# Nanobody Mutations at the Interface with a GntR Family Regulator

The target was a bacterial transcriptional regulator of the GntR family.

Target sequence: MPFYRQIVDQIAALVRTGQLRAGDQLPSYRDLAGQVLVSLITVRRAYAELQSAGLVVRKQGRGTFVADTVTTASRAALRKQGKAALRAALDQARGLGLSAQELAPIVRALLTELENEQ

Starting nanobody, numbered sequentially like the target rather than by an antibody scheme: QVQLVESGGGLVQAGGSLRLSCTASGRTSNIVTSAWFRQAPGKERDRVSAIDLAGGSPWYHDSVKGRFTISRDNAKNTVYLQMNSLKPEDTAVYYCAALVHERGGKIKFKYYWGQGTQVTVSS

A model of the two together, with the target as the first chain:
Amino acid sequence: MPFYRQIVDQIAALVRTGQLRAGDQLPSYRDLAGQVLVSLITVRRAYAELQSAGLVVRKQGRGTFVADTVTTASRAALRKQGKAALRAALDQARGLGLSAQELAPIVRALLTELENEQ
Amino acid sequence: QVQLVESGGGLVQAGGSLRLSCTASGRTSNIVTSAWFRQAPGKERDRVSAIDLAGGSPWYHDSVKGRFTISRDNAKNTVYLQMNSLKPEDTAVYYCAALVHERGGKIKFKYYWGQGTQVTVSS
């Protein structure tokens, strides 16, 4: 896998998870190259791929921004992946002898903790 | 804001193996990519391998493909570099690096670095 693909995939993941929001400004080509320690050519290719995928837009004279029309088109995939991860953890807890009835309040408490860790 | 601690370096004969470890602490939730770099005397620091947070396909420099394996234990915030079939050309200081995204007024990315661990491969 070419290295510019890791850059594309990481920025795309940040957009899909909401860590980068519509309208957020990404670094300039030169700034990102210095920040990530790659060539300008690598950054140009990564940003072109993100633009072709509809994840970012270049606003001439103003920079590169997360696209306003960014969809969570991969939301179904993220939900499936998250469900699989949670199922594996629940299966492990069931292997310890915890019933679904016992697990329900534990999961609820954990979700509350995650919400408060902002 | 992110601190990285490497271990596992040392002296080994050609053909041998070493496993490097890098444990992250601090604001680790913002780490996007973990990587290993190396710097031989008189050379620039070069990226050796990188792995993303989701454990997708790792990247390897061509000079180490098939010999080095990067892996991540998310529960321990630790990244490993398994180095097999070591050659004298692998002699370098190895640096653990974490690429972090930081929010301010604008989005930016920054590498945090470990102190480095010496790997010496004798013939």

All structures and binding effects below are computational estimates that only experiments could confirm.

## CDR2 and the CDR3 contact strip

Round 1 introduced D52L+W59L+F109Y into the starting design, and the modelled interaction became far weaker. Originally, CDR2 residues D52 and W59 lay against target Q10 and F3, while F109 in CDR3 packed on target L14, P27 and L32 and hydrogen-bonded to Q35 through its backbone. The variant could not be placed reliably. A hydroxyl may suit that nonpolar patch poorly, although any of the mutations could have been responsible.

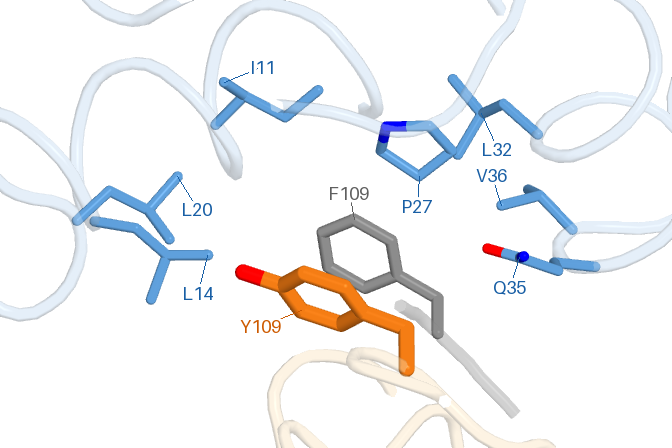
F109Y is overlaid on the earlier pose near target L14, P27 and L32, with the old side chain gray, the new one orange and target residues blue. In every panel, a dashed line is a polar contact in that particular model; the text goes by what most predictions agree on, which may be fewer bonds.

In round 2, K106S left predicted binding essentially unchanged and was not kept. The CDR3 lysine had rested against target Q25, whereas serine made no lasting contact, suggesting that the lysine contributed little.

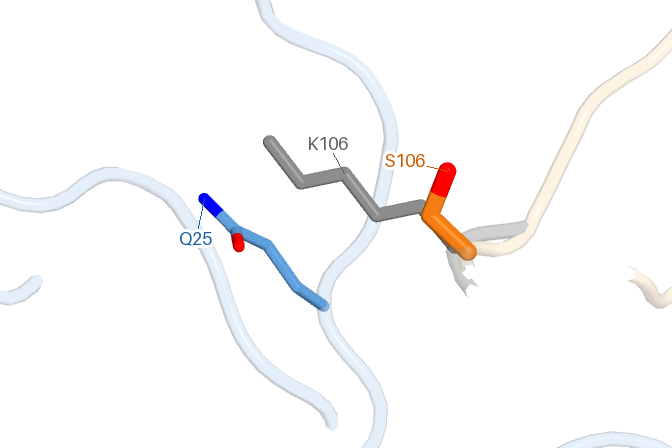
K106S is shown beside target Q25.

Round 3 tested T33N+K108H+F109N, a much poorer predicted binder with no dependable pose. Binder T33 had only grazed target Q6 and Q10, and K108 had grazed Q35. Exchanging the well-packed F109 ring for a small polar amide was the likeliest cause, though it was not tested alone.

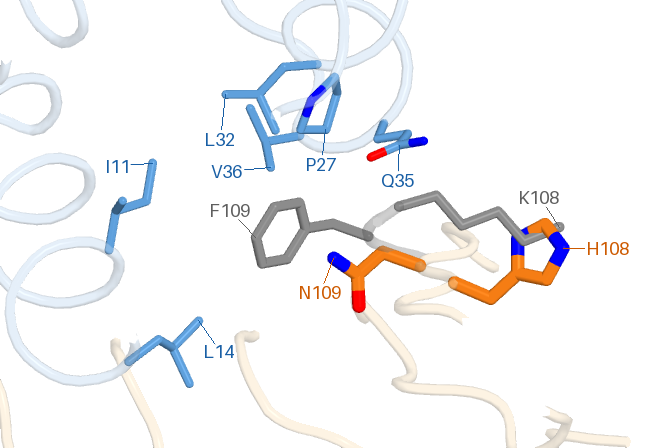
F109N and K108H appear with target L14, P27, L32 and Q35.

In round 4, A50S+F109W+Y111F was computed to be highly unfavorable. The backbone of binder A50 had hydrogen-bonded to target Q6, and binder Y111 had covered target V36 and L37. Both aromatic positions stayed aromatic, yet no reliable pose emerged. Tryptophan may have been too bulky at 109, or the hydroxyl at 111 may have mattered.

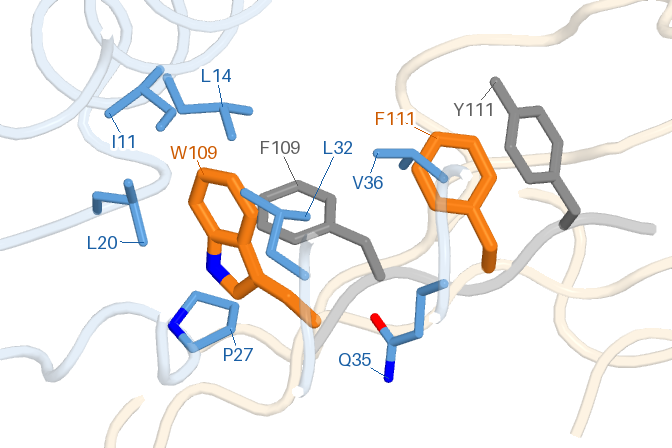
F109W and Y111F are drawn with target L14, P27, L32 and V36.

Round 5 made K106V, which was predicted to boost binding and became the incumbent. Valine packed on target Q25 as lysine had. Elsewhere, binder W59 gained a hydrogen bond to the backbone of target M1, and F109 reached target V36. Since serine had made no difference, removing the charge seemed an insufficient explanation. A β-branched side chain may instead have steadied the extended backbone where neighboring I107 paired with target Q25.

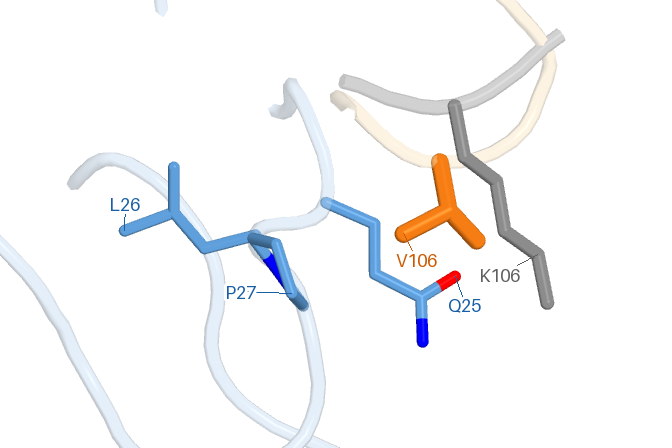
K106V is shown with target Q25, L26 and P27.

## The aromatic contacts

With S57D+F109Q+Y111W in round 6, the modelled interaction weakened sharply, and the K106V design remained the incumbent. Binder S57 had touched target M1 and formed a backbone hydrogen bond to Q6, while F109 and Y111 had shared target V36. No trustworthy pose was obtained. Polar glutamine plausibly covered the hydrophobic patch poorly, but the added charge and larger ring were also suspects.

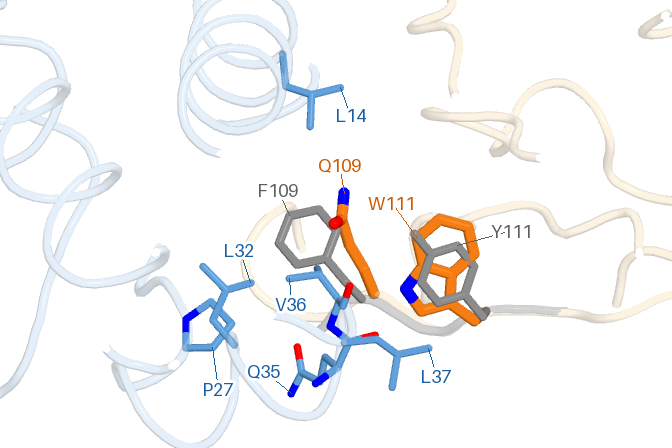
F109Q and Y111W are laid onto the earlier pose near target L14, L32, V36 and L37.

Round 7 combined W59M+H101M+Y111L and was predicted to diminish binding greatly. Binder M59 only brushed target Q6, losing the tryptophan's contacts with M1 and F3. M101 packed on target Q19 and L20, where histidine had packed on L14 and hydrogen-bonded to Q19, and L111 kept target L37 but not V36. The pose shifted, and framework F37 and R47 lost their contacts around target V36 and L37. Aliphatic side chains apparently could not replace this set of rings.

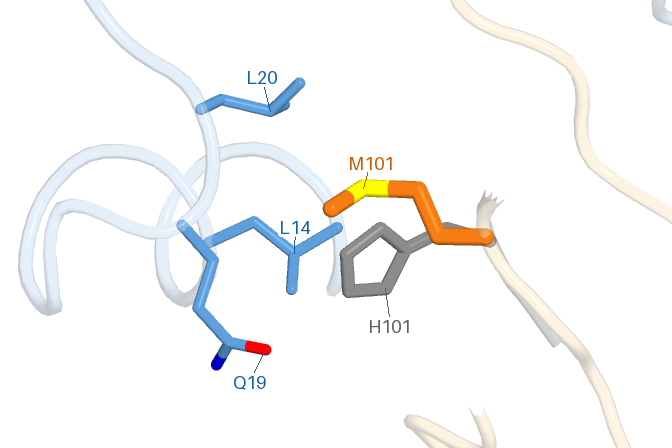
H101M appears with target L14, Q19 and L20.

## The helix around target Q10 and the CDR3 rim

Round 8 brought D52Q+E102Q+V106G, which made a far poorer predicted binder that could not be positioned with confidence. Binder D52 had packed on target Q10 and V106 on Q25, while E102 had no persistent partner. Glycine may have loosened CDR3, or glutamine may have been too long for position 52.

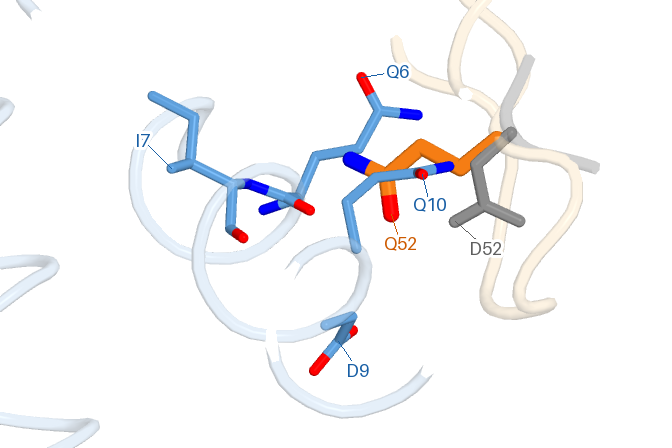
D52Q is superimposed on the earlier pose beside target Q6, D9 and Q10.

In round 9, D52N alone was computed to be unfavorable and was discarded. Asparagine kept the packing on target Q10 and added a hydrogen bond to it. However, binder A50 lost its backbone bond to target Q6, and F109 no longer reached V36. A new hydrogen bond thus did not guarantee a better predicted interface.

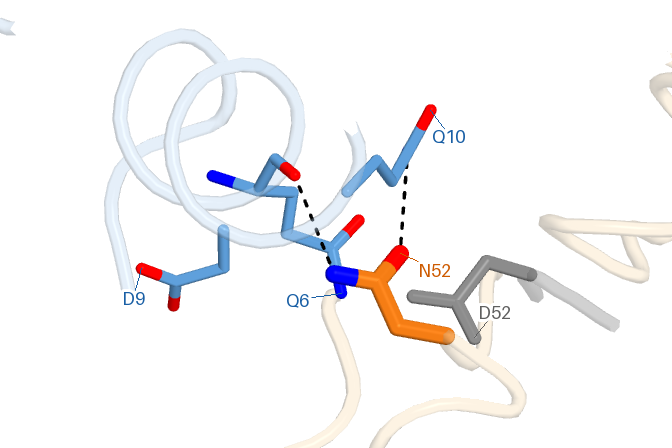
D52N is shown with target Q6, D9 and Q10.

Round 10 examined K108T, which had no appreciable effect on the modelled interaction and was not retained. Lysine had skimmed target Q35, and threonine skimmed both P27 and Q35, consistent with a peripheral position. Binder S57 also lost its packing on target M1, at no evident cost.

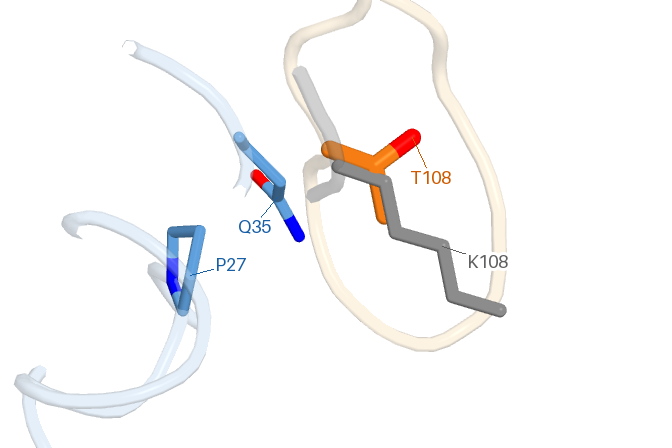
K108T is drawn beside target P27 and Q35.

In round 11, D52N+A54N strengthened the modelled interaction, and both mutations entered the incumbent. Binder N52 still packed on target Q10 and now hydrogen-bonded to the side chain and backbone of Q6. N54 packed on target A13, which alanine had scarcely reached, and W59 gained contact with Q6. The bond from binder A50 to Q6 and the packing of H101 on target L14 were lost.

Comparison with round 9 showed that A54N turned an unfavorable mutation into a favorable pair, perhaps by seating CDR2 differently along the helix. Whether A54N would have helped alone was not tested.

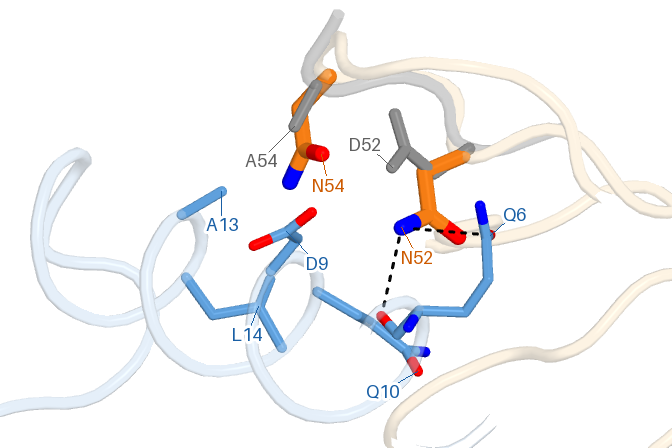
D52N and A54N are shown near target Q6, Q10 and A13, with the old binder laid onto the new pose.

## CDR1 and the flanks of CDR3

Round 12 paired R27F+I107T, with a computed effect close to neutral, so the incumbent stayed. Neither residue at CDR1 position 27 engaged the target steadily. Binder T107 preserved the isoleucine's packing on target L20 and its backbone pairing with Q25, adding contact with L26 and another hydrogen bond to the Q25 backbone. Both side chains are β-branched, which may explain the tolerance.

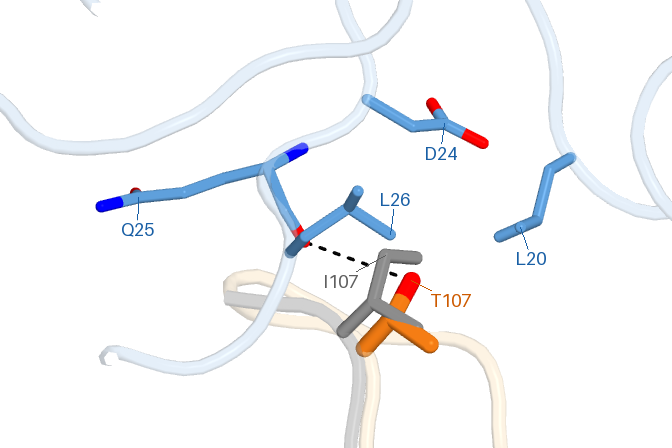
I107T appears with target L20, D24, Q25 and L26.

Round 13 applied V32T+L99T+G105E, and the modelled interaction grew much weaker. Binder V32 had packed on target Q10 and L14, L99 had packed on V36, and G105 had hardly touched Q25. No convincing pose remained. The threonines put hydroxyls at largely nonpolar contacts, and glutamate may have been repelled by target D24, but these effects could not be separated.

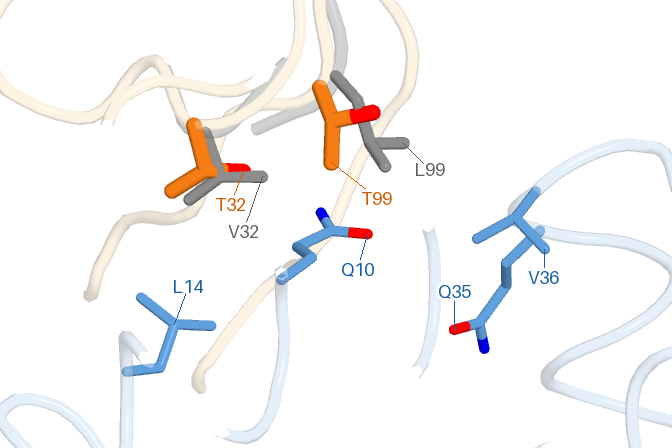
V32T and L99T are overlaid on the earlier pose with target Q10, L14 and V36.

In round 14, S29T+V106N+Y111M was predicted to diminish binding severely. Binder T29 lost the serine's hydrogen bond and packing with the target's terminal Q118, and N106 barely reached Q25. M111 kept target V36 and formed a backbone hydrogen bond to Q35, but released L37. Binder V32 gained a backbone bond to target Q10. As in round 7, framework F37 and R47 lost contacts around target V36 and L37, suggesting that a ring at 111 supported that region.

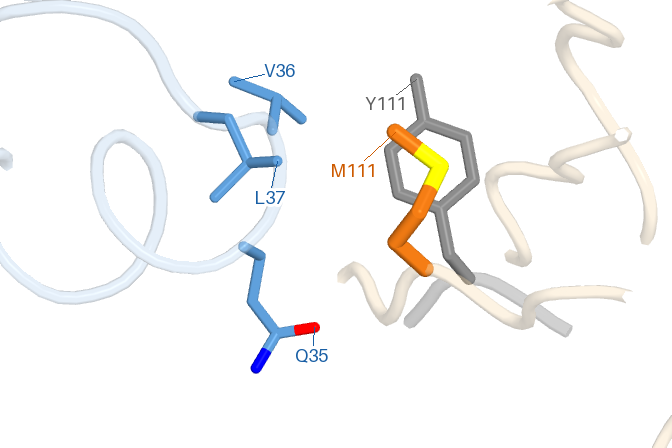
Y111M is shown with target Q35, V36 and L37.

Round 15 tested G26S+Y111F, which was computed to be strongly unfavorable. Binder F111 packed on target V36 and L37 just as tyrosine had, and S26 lost only the glycine's faint contact with Q118. Elsewhere, binder T33 and N52 lost hydrogen bonds to target Q10 and Q6, respectively, and N54 left A13. The contacts at the mutated positions did not explain so large an effect.

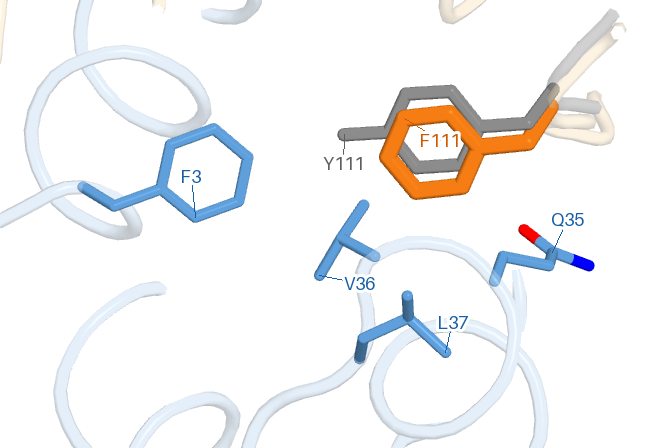
Y111F is drawn with target F3, V36 and L37.

In round 16, T33S+H101Y+G105P gave a better predicted binder and replaced the incumbent. Binder S33 kept the threonine's hydrogen bond to target Q10 and also packed against it. Y101 lay on target L14 and L20, whereas histidine had lain on Q19. P105, like glycine, only grazed target Q25. Binder N52 exchanged its bond to the Q6 side chain for one to Q10, and V32 lost contact with Q10. The larger ring plausibly covered the leucines better, and proline may have stiffened CDR3, but no mutation could be credited individually.

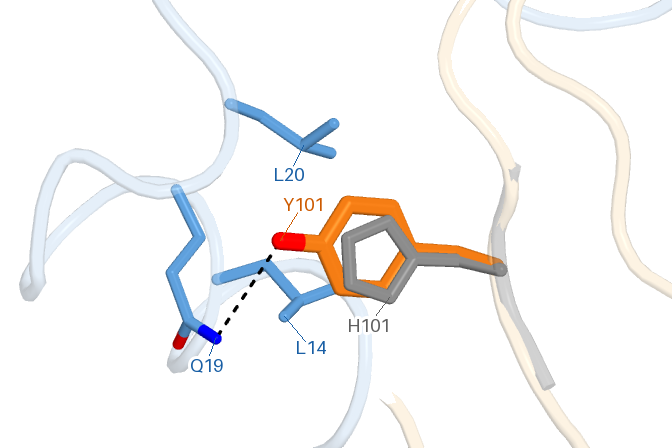
H101Y appears with target L14, Q19 and L20.

## The interface as a whole

The best design carried T33S+D52N+A54N+H101Y+G105P+K106V. It was a far better predicted binder than the starting nanobody, with a confidently modelled interface.

Final sequence: QVQLVESGGGLVQAGGSLRLSCTASGRTSNIVSSAWFRQAPGKERDRVSAINLNGGSPWYHDSVKGRFTISRDNAKNTVYLQMNSLKPEDTAVYYCAALVYERGPVIKFKYYWGQGTQVTVSS

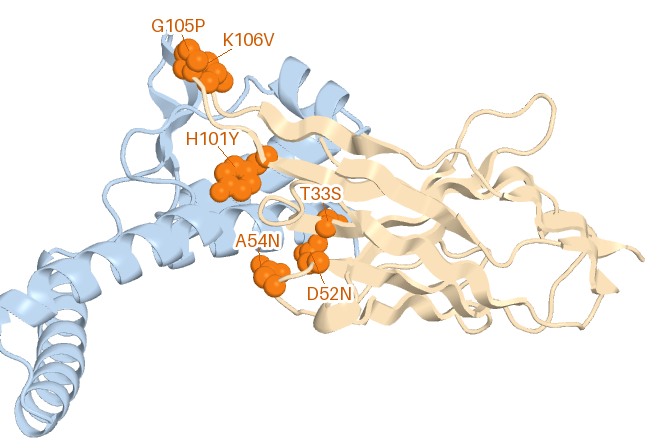
The whole final complex is shown with the target pale blue, the binder pale orange and the side chains that differ from the start as orange spheres.

The predictions favored nonpolar cover for the target's hydrophobic surface. Binder V32, Y101 and F109 shared target L14, with F109 extending to P27 and L32. Binder L99, Y111 and framework F37 and W113 covered target V36 and L37, whose backbone hydrogen-bonded to R47, while W59 and R47 packed on target F3.

Along the helix bearing target Q6, Q10 and A13, the models favored compact polar residues: S33, S57, and N52 together with N54. At the loop from target Q19 to L26, they favored valine at 106 and accepted isoleucine or threonine at 107 for backbone pairing with Q25. Binder R103, never varied, formed a salt bridge with target D24 despite the nearby like charge of R21. Binder positions 27 and 108 appeared tolerant.

The predictions argued against D52N alone and against replacing W59, F109 or Y111, even with another aromatic residue at the latter two. They also cautioned against polar residues at 32 and 99. Apart from D52N, these warnings came from combined mutations, so they marked likely risks rather than isolated effects.